Editing a minibinder against a Paramecium SPRY domain-containing protein

Target sequence: MELDKVNFLSFYSFQIHQYNKTLTFSNTYKHSECQVSEAAKLVSSVGNSGYYFCVCEQAIPKTGKIQFTFQILTGSEWFVGIGFRDIMQKNNFGNCYNAGYGTYLIDNHCRSWSHHNKDVHDKYLSFKFTNNDIIRMEVSIEDKYIKWSRQNNPQLTFVQLAIDTSQELYPCVGFYQTAQIKILDCAIV

Starting binder sequence: MTKRTVDTDRKTLTAEADRDPESGNPALSVAIGPPGAVDDLAVTNQFNFEPDEDDEDELEAIREGLADVVDEATADELIEAVRELAR

Modelled complex:
Amino acid sequence: MELDKVNFLSFYSFQIHQYNKTLTFSNTYKHSECQVSEAAKLVSSVGNSGYYFCVCEQAIPKTGKIQFTFQILTGSEWFVGIGFRDIMQKNNFGNCYNAGYGTYLIDNHCRSWSHHNKDVHDKYLSFKFTNNDIIRMEVSIEDKYIKWSRQNNPQLTFVQLAIDTSQELYPCVGFYQTAQIKILDCAIV
Amino acid sequence: MTKRTVDTDRKTLTAEADRDPESGNPALSVAIGPPGAVDDLAVTNQFNFEPDEDDEDELEAIREGLADVVDEATADELIEAVRELAR
């Protein structure tokens, strides 16, 4: 039993380590106005009139608590969260904040957004953020939650939502018009 | 401490304005769940208001959000409680 436990923990640690090394924005699963660059760690919207979304290439692991950090770069309106890739793709990765469009998000105007729960969808239940802020996003598929905070005070101001885990979930970002977001890191917590 | 609970057939919302015991800062916490729920919550959050920061735009956004999920009077009460703690 102890040897089997050590082997399982070693395999699990290796899986998470590989996830962290390969986490990238997708060149395929995105709105056409999104451009992926810098070894797929940077996504830039070049659109001028709409809301554009991009998912990461890798699904969120089903076990463990995974913390992602994104740096908010250029622009004026950003969304950070997770989404059901197939639902977002059906909507061409446009306006994916809408109820039933497959996402759980916060935006920089203090709003939370939920695919399924109208009590938290399009509600001012989140915090403000702006250019150069780093957003922490913790996800547990096992425990069925997503939690956001600002990196500089992660225990003090936060928002946590319950999520539907019946389908694979992917980290995702969204933009109004021209904007940029960068993946900084992900880790087991 | 100012605490308000709104119970309906469809949900229970609890909001609390108090000092956060870890930081000592004024804080506002909101939790929403099924009727009577204490641990299967749809949302939990905390807004912690650090001293010497201009939080008025954030407080107004939070007040509007609370008013949308409870009512204007309750939201005003909670936000005023946060302002009282900040004095």

In the starting design, binder strand 4 pairs with the target strand running through F158, Q160 and A162, while binder helix 1 lies against target C110 and K123. Residues numbered above 100 here belong to the target, and the rest to the binder. Every structure and binding effect described is a computed prediction, not a measurement. Each mutant is built on and compared with the working design, the best so far, which is initially the starting binder.

Mutant 1. What does R10G/D20L, in a loop and strand 2, do? Result: It ranks about level, and the working design stays. Glycine removes a positive charge that R10 holds near target K118, and L20 only grazes target L156, as D20 does. Easing that repulsion brings no evident gain in this pair.

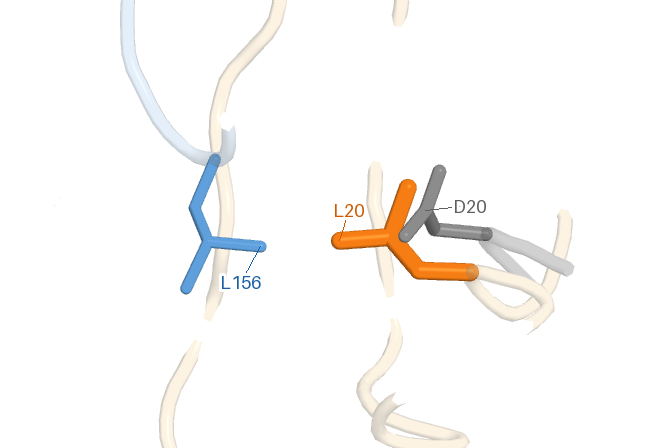
D20L beside target L156, with the old side chain in gray, the new one in orange and target residues in blue. In every panel, a dashed line is a polar contact in that particular model; the description keeps to bonds found in a majority of the models.

Mutant 2. How does the loop pair R10S/K11P fare? Result: It is predicted to bind far more weakly and is dropped. S10 has no steady contact, and P11 rests against target D119 without the salt bridge that K11 makes. Since mutant 1 tolerates losing R10, the likelier cause is proline, which removes a charge pair and restricts the backbone.

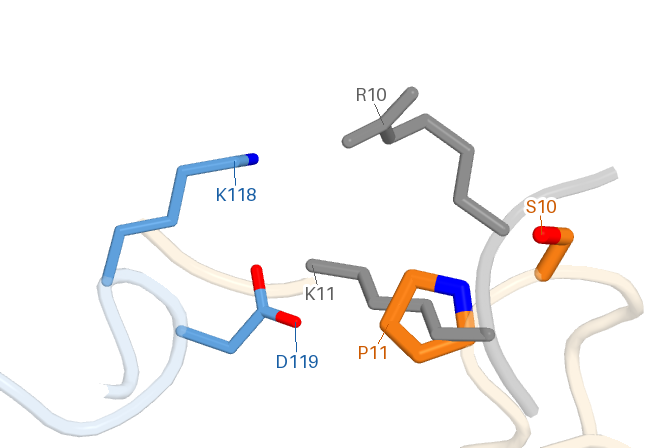
R10S/K11P with target K118 and D119.

Mutant 3. What follows from E58N/A61K in helix 1? Result: The mutant ranks higher and becomes the working design. A61 packs only against target C110, whereas the longer K61 also reaches Y124, which binder E64 now touches too. Position 58 trades glancing contacts with target F127 and K128 for equally light ones with C110 and K128. Binder Q46 gains a hydrogen bond and E50 loses one. Broader coverage of Y124 may explain the gain, though neither edit is tested alone.

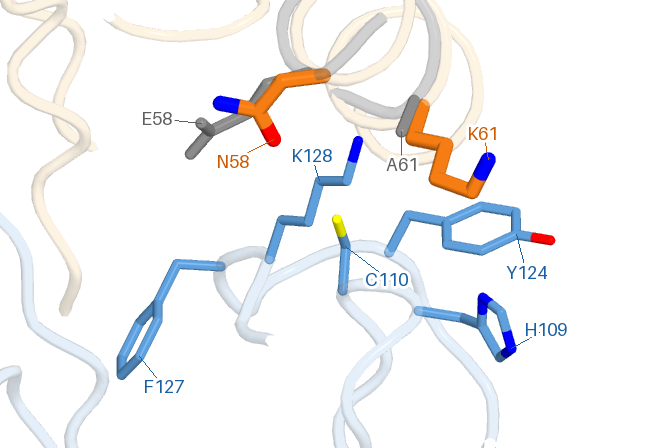
E58N/A61K with target H109, C110, Y124, F127 and K128.

Mutant 4. How does L41V/D57E, in a loop and helix 1, compare? Result: It scores below the working design and is set aside. Position 41 only brushes target A162 either way. D57 forms a salt bridge with target K128 that E57 fails to keep, and binder Q46 loses its bond to the target Q155 backbone, although R10 gains a bridge to D119. Keeping the charge may not be enough when the side chain's length changes.

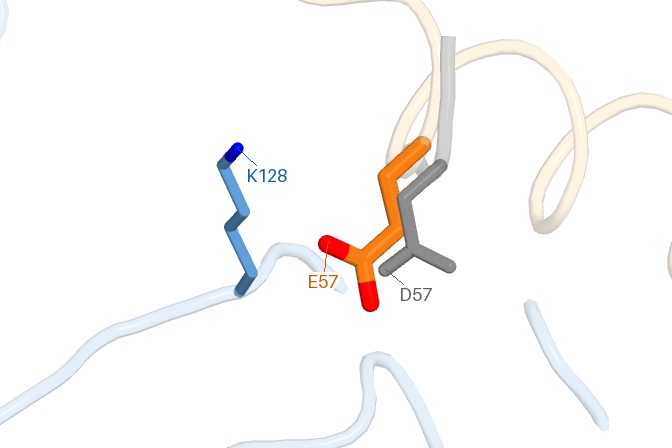
D57E near target K128.

Mutant 5. What is the effect of D68E/V69F in helix 1? Result: This mutant is predicted to bind more tightly, and both edits carry forward. E68 keeps the salt bridge to target K123, though not the packing that D68 adds. F69 takes over from valine against the same lysine, and binder K11 gains packing on target D119. The contacts change little, but an aromatic ring may cover the lysine's hydrocarbon stem better while the acid holds its tip.

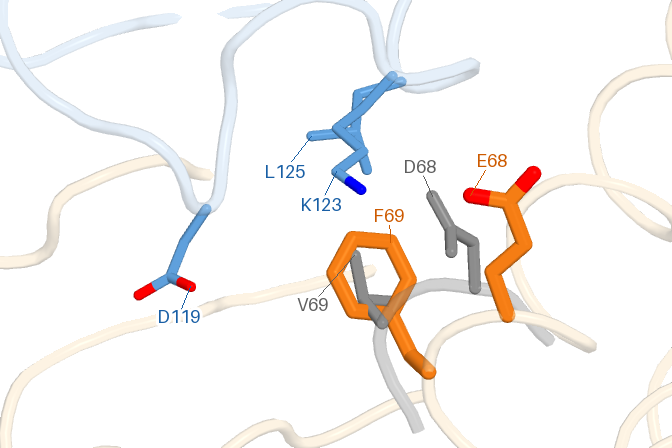
D68E/V69F with target D119, K123 and L125.

Mutant 6. Where does V43S/D52R, in strand 4 and a loop, rank? Result: It comes out about even and is not adopted. V43 packs against target V120, L125 and L161, while the small, polar serine keeps only V120. Unlike D52, which has no steady partner, R52 bridges to target D133 and lies against R150 despite their like charges. Binder E50 gains a bridge to R150, and D54 loses its bridge to K128. Gains and losses may be cancelling.

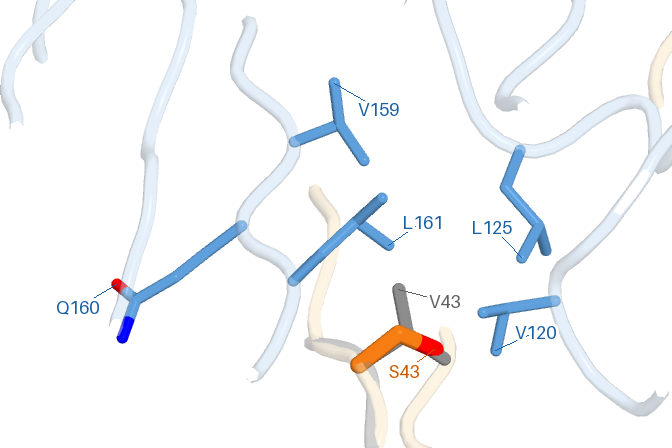
V43S with target V120, L125, V159, Q160 and L161.

Mutant 7. What happens with K61R/E68L in helix 1? Result: It ranks far lower and is discarded. No reliable placement on the target emerges, so the new contacts are unknown. In the working design, K61 lies against target C110 and Y124, and E68 pairs with K123. Leucine cannot form that salt bridge, and arginine's broader tip may fit differently, so either edit could be responsible.

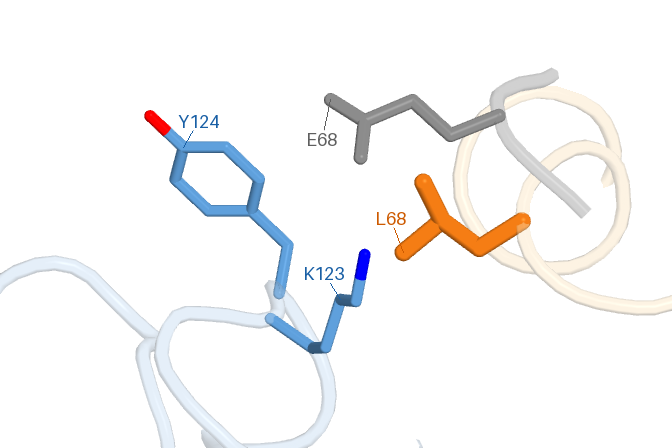
E68L with target K123 and Y124.

Mutant 8. How does L41Y/V43W, in strand 4 and the loop before it, perform? Result: It scores far below the working design, which stays. The complex is too uncertain to read. L41 hardly meets target A162, but V43 sits against the hydrophobic patch of V120, L125 and L161. Tryptophan may be too large there, although tyrosine's part cannot be separated out.

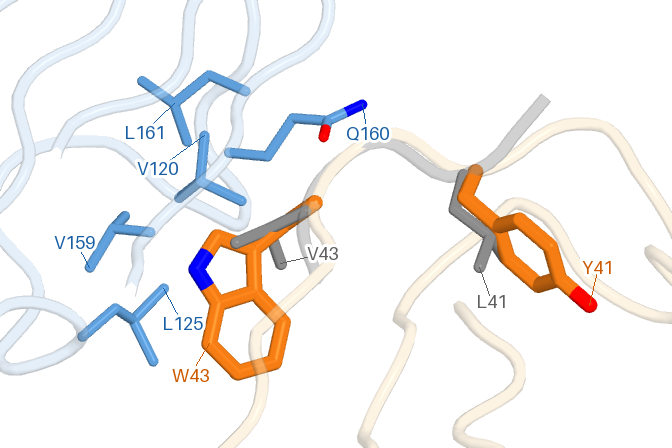
L41Y/V43W with target V120, L125, V159, Q160 and L161.

Mutant 9. What does L41F/N58L, in a loop and helix 1, do? Result: Predicted binding is much weaker, and the pair is dropped. F41, like leucine, only skims target A162. In the working design, N58 now packs against target C110, F127 and K128 and hydrogen-bonds to the K128 backbone, whereas L58 keeps only C110. Binder D54 and D57 also lose their bridges to K128. The amide may help seat this end of the helix, a job leucine's nonpolar side chain cannot do in the same way.

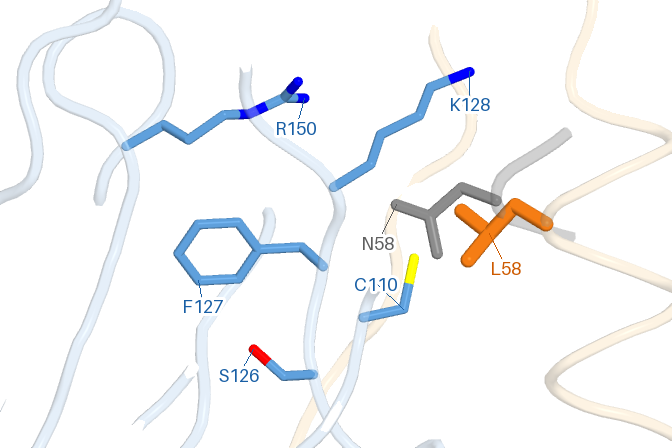
N58L with target C110, S126, F127, K128 and R150.

Mutant 10. How does Q46V/D57Q, in strand 4 and helix 1, compare? Result: It ranks far lower and is not kept. Its position on the target is uncertain. Q46 pairs backbones with target F158, packs against it and hydrogen-bonds to the L156 backbone. Valine could keep the pairing but has no polar side chain, and Q57 lacks the charge for the bridge to target K128. Either loss might matter.

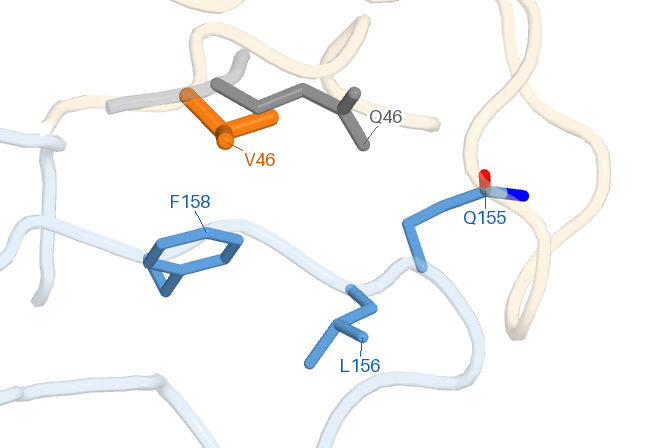
Q46V with target Q155, L156 and F158.

Mutant 11. What comes of D54P/I62Y, in a loop and helix 1? Result: The mutant scores far below the working design and is set aside. Proline gives up the salt bridge from D54 to target K128. I62 grazes target Y124, and tyrosine extends this to C110, S126, F127 and K128 without packing firmly. Mutant 6 loses the same bridge and holds level, so backbone restriction or the ring's bulk may matter more.

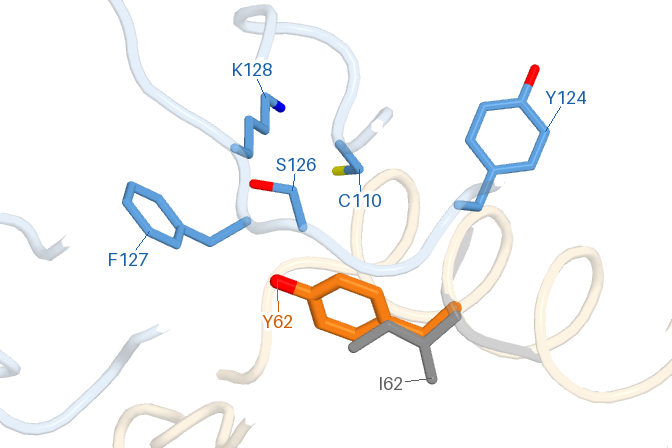
I62Y with target C110, Y124, S126, F127 and K128.

Mutant 12. Where does N48Q/D52R, in strand 4 and the following loop, rank? Result: It ranks higher and becomes the working design. Q48 keeps the packing on target L156 and the backbone bond to T157, while its side-chain hydrogen bond moves from the L156 backbone to that of Q155. R52 again bridges to target D133 and lies against R150. Binder E50 gains a bridge to R150 and I32 packs on L125, while Q46 loses its bond to L156 and D54 its bridge to K128. The contrast with mutant 6 could reflect Q48, the retained V43, or both.

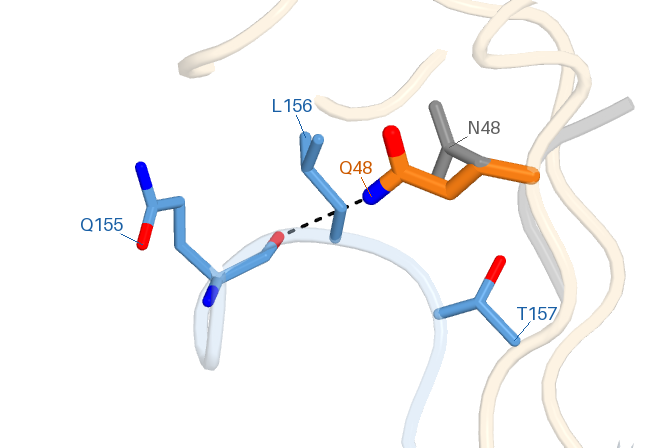
N48Q with target Q155, L156 and T157.

Mutant 13. What is the effect of Q48M/F69P, in strand 4 and helix 1? Result: It is predicted to bind much more weakly and is discarded. No dependable arrangement of the complex appears. Methionine cannot reproduce the hydrogen bond from Q48 to the target Q155 backbone. Proline removes the ring that lies against target K123 and may also distort the helix.

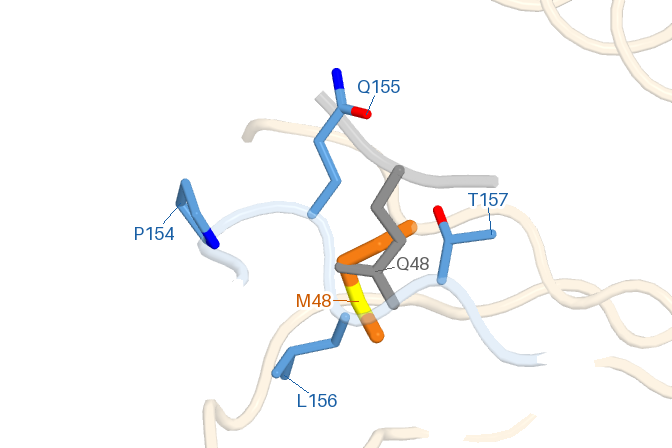
Q48M with target P154, Q155, L156 and T157.

Mutant 14. How does D55W/K61V in helix 1 fare? Result: It scores far lower, so the working design stands. Position 55 has no steady target contact before or after, and V61 still packs against target C110 and Y124. The losses lie in the neighbouring loop, where binder E50 lets go of target R150 and a hydrogen bond to T157, and R52 lets go of D133. The edited residues' own contacts do not explain the drop, which may be indirect.

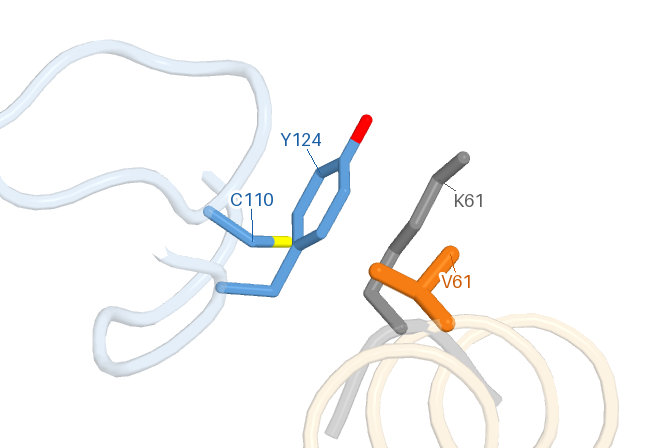
K61V with target C110 and Y124.

Mutant 15. What follows from I32V/I62F, in strand 3 and helix 1? Result: The mutant ranks lower and is not adopted. Shortening I32 removes its packing on target L125, and binder V43 loses that contact as well. F62 only brushes target Y124 and L125, much as isoleucine brushes Y124 and S126. Uncovering L125 is a plausible cost, and the ring offers no firm contact in return.

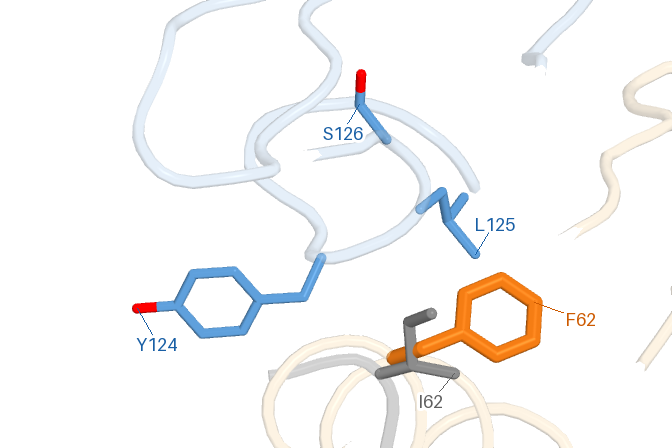
I62F with target Y124, L125 and S126.

Mutant 16. What does V43M/E64Q, in strand 4 and helix 1, do? Result: Predicted binding is about unchanged, and the working design stays. M43 covers target V120, L125 and L161 as valine does, though binder I32 loses L125. Q64 touches target Y124 more lightly than E64, and binder N58 gains a bond to the S126 backbone. The patch appears to accept a flexible hydrophobic replacement.

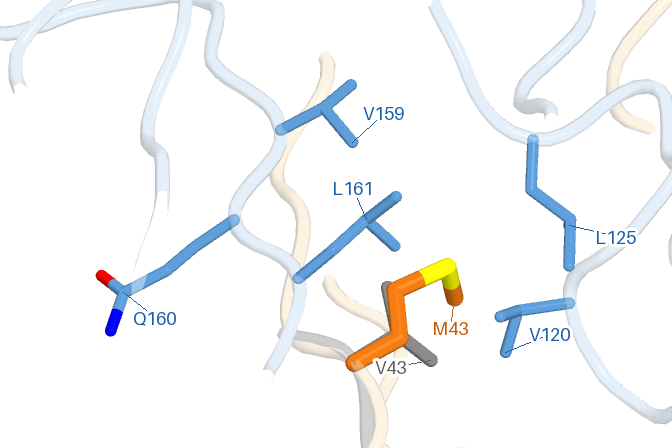
V43M with target V120, L125, V159, Q160 and L161.

Mutant 17. How does Q48V/E50D, in strand 4 and the following loop, compare? Result: It ranks far lower and is dropped. The binder has no trustworthy placement. Valine cannot make the side-chain bond from Q48 to target Q155. E50 bridges to target R150, packs on L156 and hydrogen-bonds to T157, and aspartate may be too short to do the same.

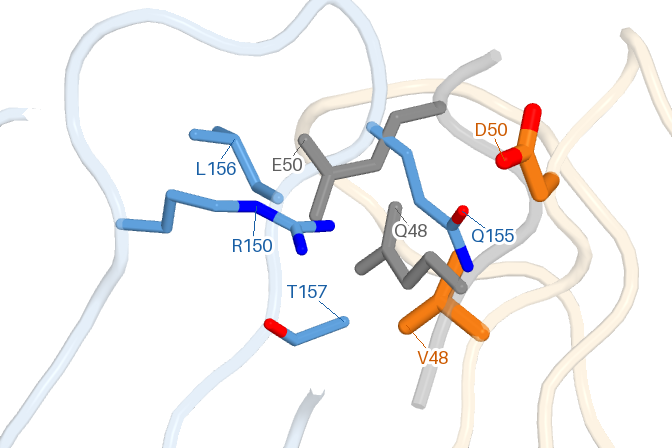
Q48V/E50D with target R150, Q155, L156 and T157.

The best design overall is mutant 12, which carries N48Q/D52R/E58N/A61K/D68E/V69F. It ranks far above the starting binder, and its interface is predicted with confidence.

Final binder sequence: MTKRTVDTDRKTLTAEADRDPESGNPALSVAIGPPGAVDDLAVTNQFQFEPREDDEDNLEKIREGLAEFVDEATADELIEAVRELAR

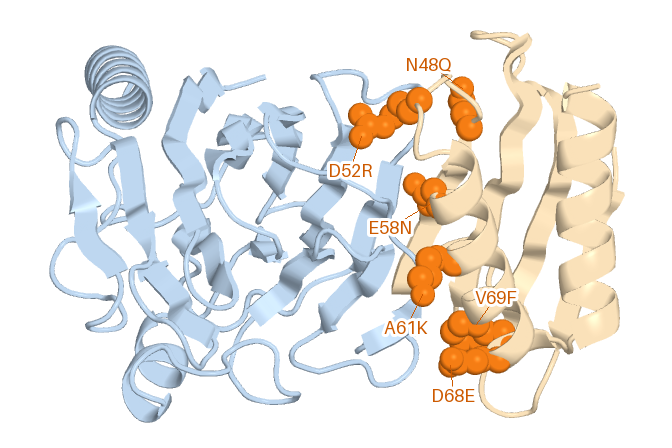
The whole final complex, with the target in pale blue, the binder in pale orange and side chains that differ from the start as orange spheres.

For this target, the predictions favor a paired strand supported by a loop and a helix, though edits made in pairs leave individual preferences inferred. Binder positions 42, 44 and 46 pair backbones with target A162, Q160 and F158. Moderately sized hydrophobic residues, valine or methionine at 43 and isoleucine at 32, suit the patch around target L125. Side-chain amides at 45, 48 and 58 suit the exposed target backbone at L125, Q155 and K128.

Around that core, the favored charges are K11 facing target D119, E50 facing R150, R52 facing D133 and E68 facing K123. K61 and E64 cover target Y124, and F69 lies against K123. The predictions count against designs with proline at 11, 54 or 69, aromatic rings at 41, 43, 55 or 62, or nonpolar replacements at 46, 48, 58 or 68. Even the conservative swaps D57E, E50D and K61R appear only in lower-ranking mutants, so matching the charge is no guarantee of matching the fit.